User: The target is BetI-type transcriptional repressor C-terminal domain-containing protein, from Bacteria candidate phyla.

Target sequence: MKAAKRAKRAASATPGARRRAAVPGRRPRPPGAQAVEERGLPIVRELARVARGGEAPGVKLEGALEILFGAYGESDPEFSGLLLTGWTRAREDKQHRLTMAWLREQSRLSLREILAEGVARGAFRSDLDADACAAIILGAAEGCLLQAPSHGGPVPPARIVGALLALAAPAPPCVAG

Starting binder sequence: SIADFILLLAKDFKEEGADPDNITFHKRHIDFLKRFLRDNAGDDGDDDGDDDAEALEVLERFERRVQEKE

In silico complex, binder last:
């Protein structure tokens, strides 16, 4: 029985007709959307892992900012080009739009989780809007990435990270001496 | 397709050993994706209608599974 199946492999050479009838008009993923996803999903995973971790909120935020500004502050014109193209195509292509929206929202939610934990535990300013601040941080990283090929980096990413950490921090508990 | 992206995301979360219940993890993702499909219905022409319907069907199956586990 099974040995005879080899001889009938030629019969399986005519399968194409069923695919045409099953899913008319279904499109493969655009190469640009796939490329953005391949570079962006690892960042999303790293941020989620930091947010779920057991470190103090300040350490989590610093690690998350280093991930974002490491990946987004790179002078890799290919990645910055993929993001710029992705945002441009998202205006007219639903698959790019979904990919871009997904990557950004998952990143924002991980940052929000870290910020909310820090507010609740007193590591960050009590008046910090975790939802809005997460969006601001993500926008800052995206802005740095998009501008890096044009500007040559007059403000290094490490200084931007430091400024963001300072903005989140509560007022110093005592007068500096 | 959009359905293919959704299935890729579901596979990725399963492989990470996400929460064994997968309820909170899938619920917020399902809600985001359903909202996306609602807010973008029909934007890319008639051919996207079939893709949207397939994507919604996949999301509805995930949603039922999440509700059954609670």
């Amino acid at each position: 029985m099974k040995a005879a199946k080899r001889a009938k492999r030629a019969a399986s050479a005519t399968p194409g007709a069923r695919r045409r009838a099953a899913v008319p008009g279904r499109r493969p993923r655009p190469p640009g959307a796939q490329a953005v996803e391949e570079r962006g999903l690892p960042i999303v995973r790293e941020l989620a892992r930091v947010a779920r971790g057991g470190e103090a909120p300040g350490v989590k935020l610093e690690g998350a900012l280093e991930i974002l500004f490491g990946a987004y502050g790179e002078s890799d014109p290919e990645f910055s080009g993929l993001l710029l193209t992705g945002w441009t195509r998202a205006r007219e292509d639903k698959q790019h739009r979904l990919t871009m929206a997904w990557l950004r929202e998952q990143s924002r939610l991980s940052l929000r989780e870290i910020l909310a934990e820090g507010v609740a535990r007193g590591a960050f300013r009590s008046d910090l809007d975790a939802d809005a601040c997460a969006a601001i941080i993500l926008g800052a990283a995206e802005g740095c990435l998009l501008q890096a090929p044009s500007h040559g980096g007059p403000v290094p990413p490490a200084r931007i990270v430091g400024a963001l950490l300072a903005l989140a921090a509560p007022a110093p508990p005592c007068v500096a001496g | 397709s959009i359905a293919d992206f959704i299935l890729l995301l579901a596979k990725d979360f399963k492989e990470e050993g996400a929460d064994p219940d997968n309820i909170t993890f899938h619920k917020r993702h399902i809600d985001f994706l359903k909202r996306f499909l609602r807010d973008n219905a029909g934007d890319d022409g008639d051919d996207d209608g079939d893709d949207d319907a397939e994507a919604l069907e996949v999301l509805e199956r995930f949603e039922r599974r999440v509700q059954e586990k609670e």

Model: Every structure and binding outcome here is computed, and none has been checked by experiment.

User: The first step mutates the binder with F5Y, R28M, F32V and F36Y. What happens?

Model: Together they are predicted to weaken binding severely. In the starting design, binder F5, F32 and F36 cover a largely nonpolar target patch around L98 and W102, while R28 rests against target L109. The variant cannot be placed reliably, and no single mutation can be blamed. The start remains the incumbent, the best design so far.

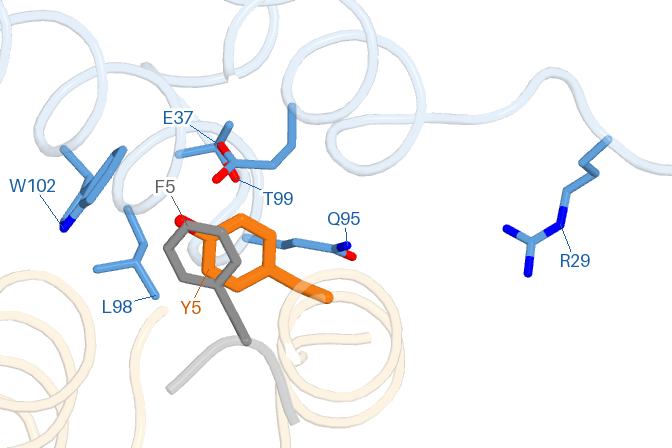
Binder F5Y near target E37, L98, T99 and W102, with the old side chain gray, the new one orange and target residues blue. Each close-up shows one of several predicted models, with close polar atoms joined by dashes; the text counts only contacts that most of the models share.

User: What about S1T with F32E?

Model: This pair is expected to reduce affinity sharply, leaving no dependable model of the complex. Binder S1 originally makes a backbone hydrogen bond with target R27, and F32 lies against target A101, W102 and E105. Glutamate would put a negative charge beside E105 and nonpolar surface, a plausible cost, though S1T may contribute.

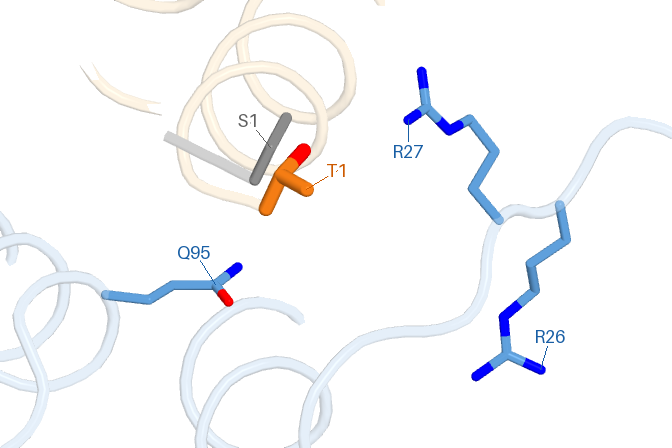
Binder S1T beside target R26, R27 and Q95.

User: And F32M alone?

Model: It is predicted to be strongly deleterious, again with no trustworthy placement. Methionine is hydrophobic but flexible, so the target surface at A101 and W102 seems to need the broad, rigid ring of binder F32.

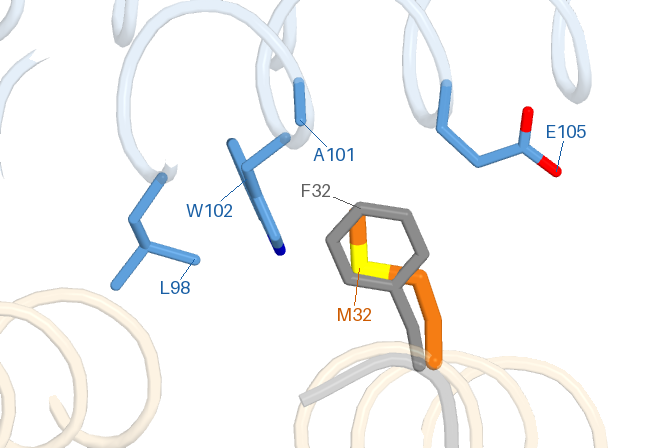
Binder F32M with target L98, A101, W102 and E105.

User: How do S1D, D4S, F5L and T24Y fare?

Model: The variant is predicted to bind worse. In binder helix 1, F5 spans target E37, L98, T99 and W102, whereas leucine reaches only L98. Binder D1 loses the backbone bond to target R27, and Y24, like T24, makes no lasting contact. The binder settles differently, and target R26 loses its salt bridges to binder D4 and E54. Any of these losses could matter.

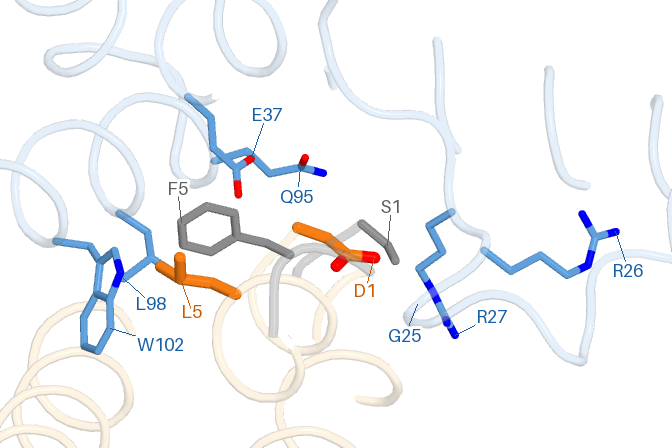
Binder F5L and S1D amid target G25, R26, R27, E37, Q95, L98 and W102.

User: What does S1E do by itself?

Model: It is predicted to weaken binding. The binder's first residue gives up its backbone bond to target R27 and only grazes R27, R29 and Q95, while binder E54 loses its salt bridge with target R26. Nearby arginines apparently do not make an acid useful here.

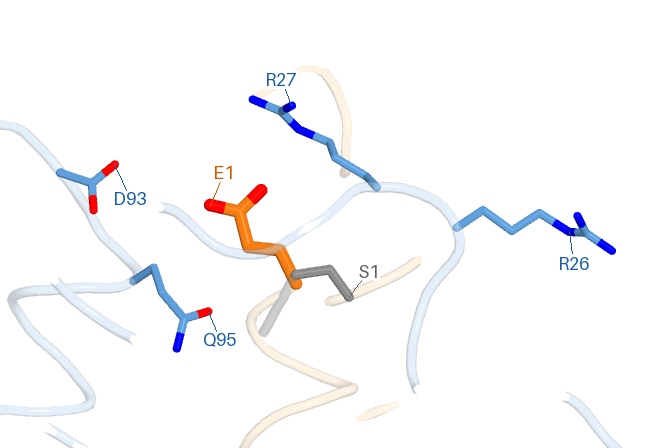
Binder S1E near target R26, R27, D93 and Q95.

User: Next come H29F and G42N.

Model: These are expected to enhance affinity, and both enter the incumbent. In binder helix 2, F29 keeps histidine's contact with target W102 but loses its hydrogen bond to Q106. Binder G42 only brushes target K94, and N42 has no stable partner. Binder L8, D12 and E16 gain contacts with target E37, L41 and R49 respectively, though F5 leaves target T99, and L9 and L33 leave W102. A nonpolar ring may suit the tryptophan better, but this step does not separate the mutations.

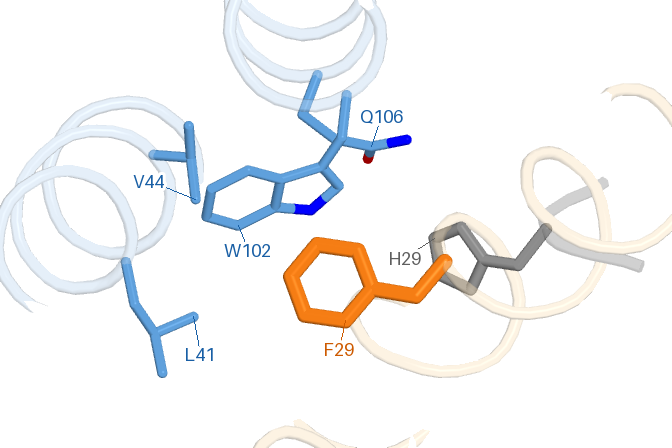
Binder H29F with target L41, V44, W102 and Q106.

User: On that design, what about F5V, F25L, R28K and F32Y?

Model: The combination is predicted to be deleterious. Binder V5 loses phenylalanine's reach to target E37 and W102, touching Q95 and L98. Binder F25 covers target L41, V44, R45 and A48, but L25 retains only R45. Binder R28 hydrogen-bonds to target Q106 and S110, whereas K28 loses those bonds and sits near the like-charged target R52. Binder Y32 preserves its predecessor's contacts, so the cost may lie with the others.

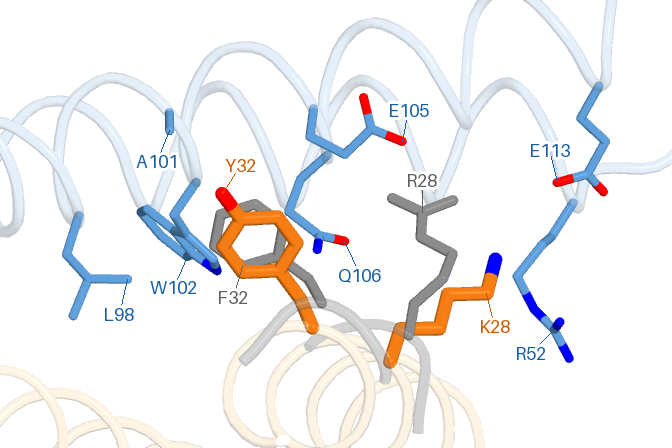
Binder F32Y and R28K among target R52, L98, A101, W102, E105, Q106 and E113.

User: And I2L?

Model: Predicted binding is far worse. At the start of binder helix 1, I2 touches target K94 and L98, while leucine keeps only K94. Binder S1 gains a backbone bond to target Q95, but E16 and D21 lose target R49 and R52. Side-chain shape may affect how the helix sits, although the contacts do not explain so large a drop.

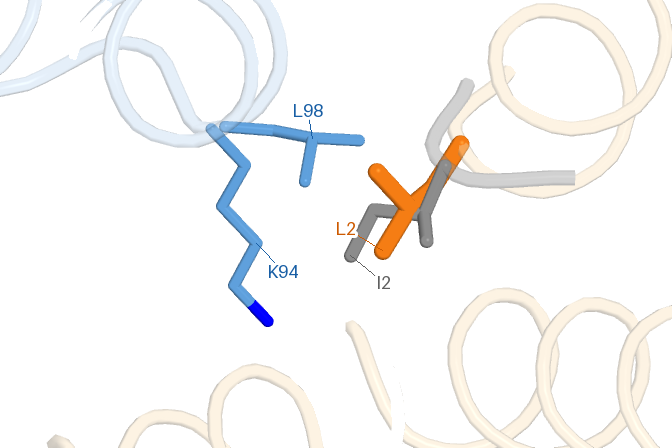
Binder I2L near target K94 and L98, with the old binder laid onto the new pose.

User: What follows from F36D?

Model: It is expected to reduce affinity greatly, and no reliable complex emerges. Binder F36 lies against target K94, R97 and L98. Although two of these are positive, the ring probably uses their long hydrocarbon stems along with the leucine, a surface that short, charged aspartate cannot cover.

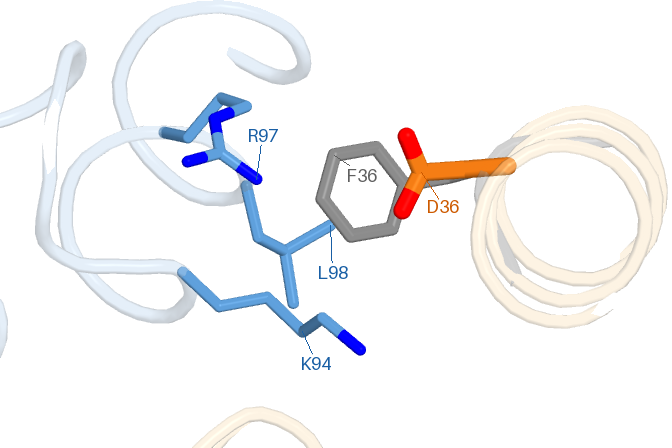
Binder F36D near target K94, R97 and L98, with the variant laid onto the earlier design's pose.

User: How about S1L, F25Y, F29M and D43E?

Model: The set is predicted to be neutral, so the incumbent stays. As the binder repositions, its L1 engages target R26, R27 and Q95, and its E43 turns a glancing contact with target R97 into a salt bridge. Binder Y25 keeps target V44 and A48 but loses L41 and R45, and M29 trades target W102 for Q106. Gains and losses may cancel.

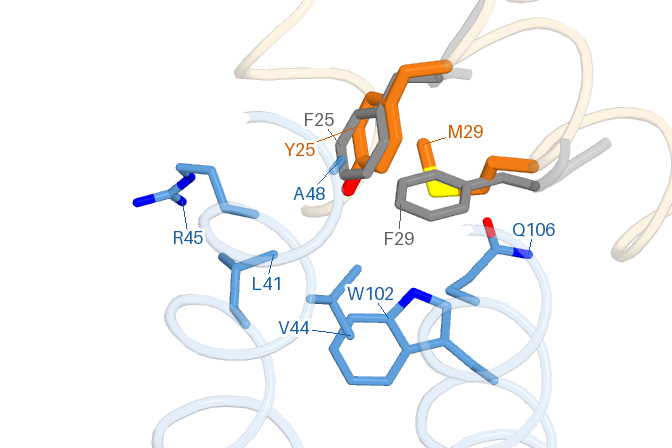
Binder F25Y and F29M with target L41, V44, R45, A48, W102 and Q106.

User: What about T24A?

Model: It is predicted to strengthen binding and is carried forward. Binder T24 touches target R52, whereas alanine has no persistent contact. Binder E16 also loses its salt bridge to target R49, and F25 leaves target L41. These losses do not explain the gain, but alanine favors helices more than threonine does and may steady helix 2.

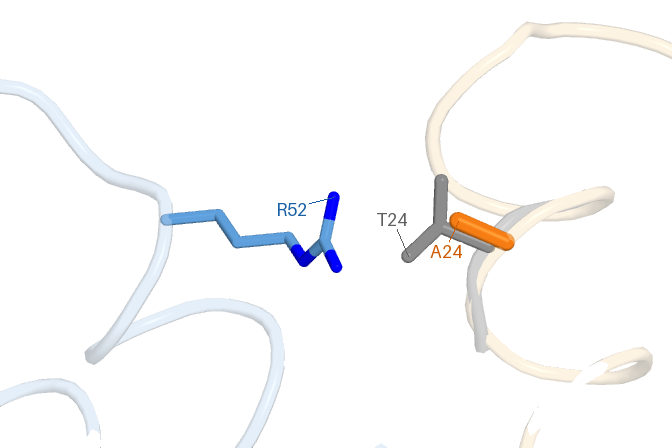
Binder T24A beside target R52.

User: Then E16K with F29M?

Model: Predicted affinity is essentially unchanged, and neither is kept. Binder K16 still lies along target R45, now with a like charge. In the incumbent, binder F29 reaches target L41, V44, W102 and Q106; methionine holds only the last two. Binder F25 regains target L41, perhaps compensating, while D21 loses its salt bridge to target R52.

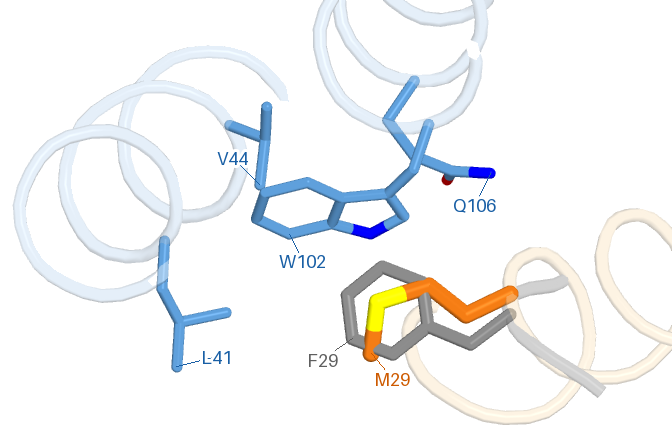
Binder F29M with target L41, V44, W102 and Q106.

User: What do I2P, E16Q, F25L and D43E do?

Model: This variant is predicted to bind better and becomes the incumbent. Binder P2 keeps target K94 but loses L98 and a backbone bond to Q95. Binder Q16 stays against target R45, L25 holds R45 and A48 but not V44, and E43 lacks aspartate's salt bridge to target R97. Binder F36 gains target A101. With mostly lost contacts, the cause is unclear. Proline often suits a helix's first turn, but no mutation can claim the credit alone.

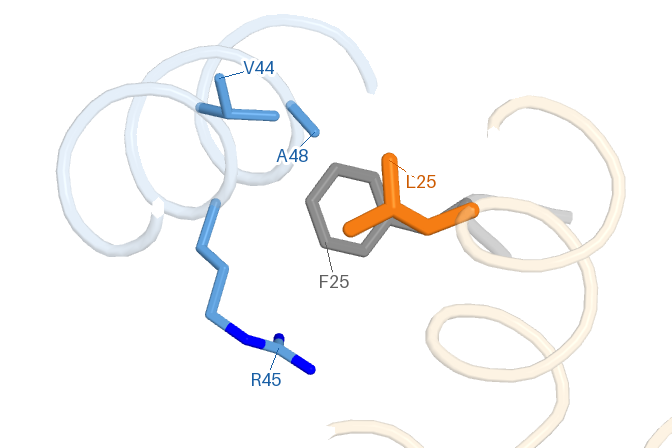
Binder F25L with target V44, R45 and A48.

User: And L8R with N40H?

Model: They are predicted to be neutral, leaving the incumbent in place. Binder L8 touches target E37, and arginine adds a salt bridge there plus contact with Q34. Binder H40 keeps asparagine's backbone bond to target K94. Binder E43 pairs with target R97, while L25 slips off A48. The new charge pairs may be too exposed to water to add much.

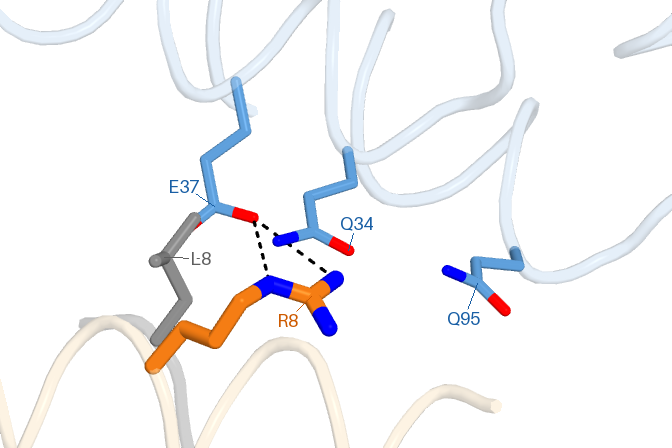
Binder L8R near target Q34, E37 and Q95.

User: What about P2A, Q16H, D21G and F29L?

Model: These are expected to reduce affinity. Binder A2 exchanges contact with target K94 for a backbone bond to Q95, and H16 adds a hydrogen bond to target R45. However, binder G21 loses the salt bridge to target R52, and L29 keeps target Q106 while losing L41, V44 and W102. Those losses, and glycine's tendency to loosen helices, could outweigh the new bonds.

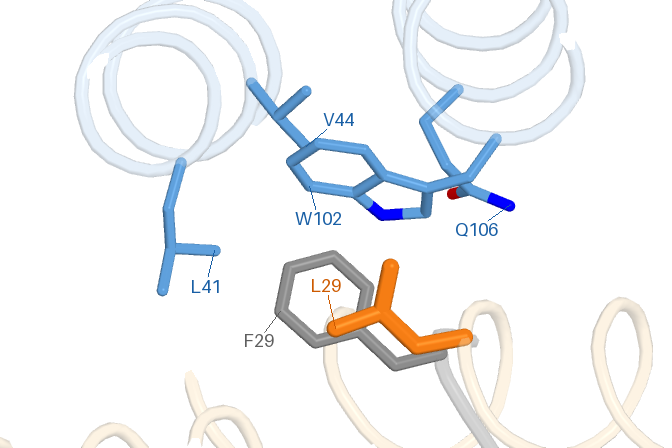
Binder F29L with target L41, V44, W102 and Q106.

User: Which design is best overall, and what does this target want?

Model: The best carries I2P, E16Q, T24A, F25L, H29F, G42N and D43E. It is predicted to bind far better than the start, with a confidently modelled interface.

Final binder sequence: SPADFILLLAKDFKEQGADPDNIALHKRFIDFLKRFLRDNANEDGDDDGDDDAEALEVLERFERRVQEKE

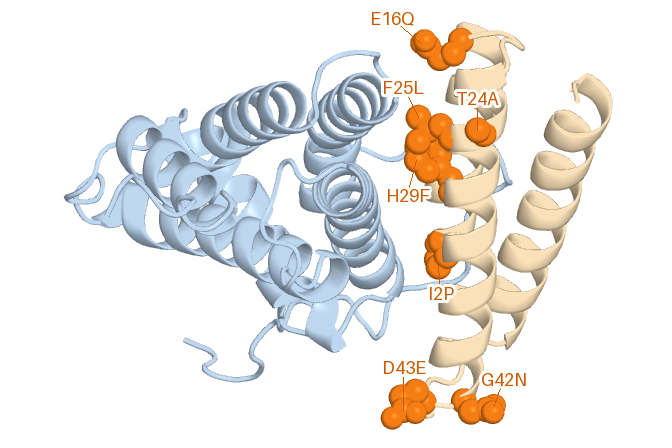
The final complex, with the target pale blue, the binder pale orange and side chains that differ from the start as orange spheres.

The predictions favor an aromatic core of binder F5, F29, F32 and F36 over the target surface around L98, A101 and W102. The evidence is clearest at binder positions 32 and 36, where F32M and F36D are each very costly alone. Support for F5 and F29 comes from combined mutations, and methionine at 29 appears tolerated.

Around that core, the favored design uses charged side chains: binder D12 pairs with target R45, D21 with R52, R35 with E105 and D52 with K94, while binder R28 hydrogen-bonds to target Q106 and S110. Most are not tested individually. Alanine is preferred to threonine at binder position 24, and proline at 2 and leucine at 25 work in combination.

The predictions argue against acids at binder positions 1, 32 and 36, leucine at 2, and smaller side chains at 5. Extra salt bridges at the rim bring no dependable predicted gain, so preserving the aromatic core comes first.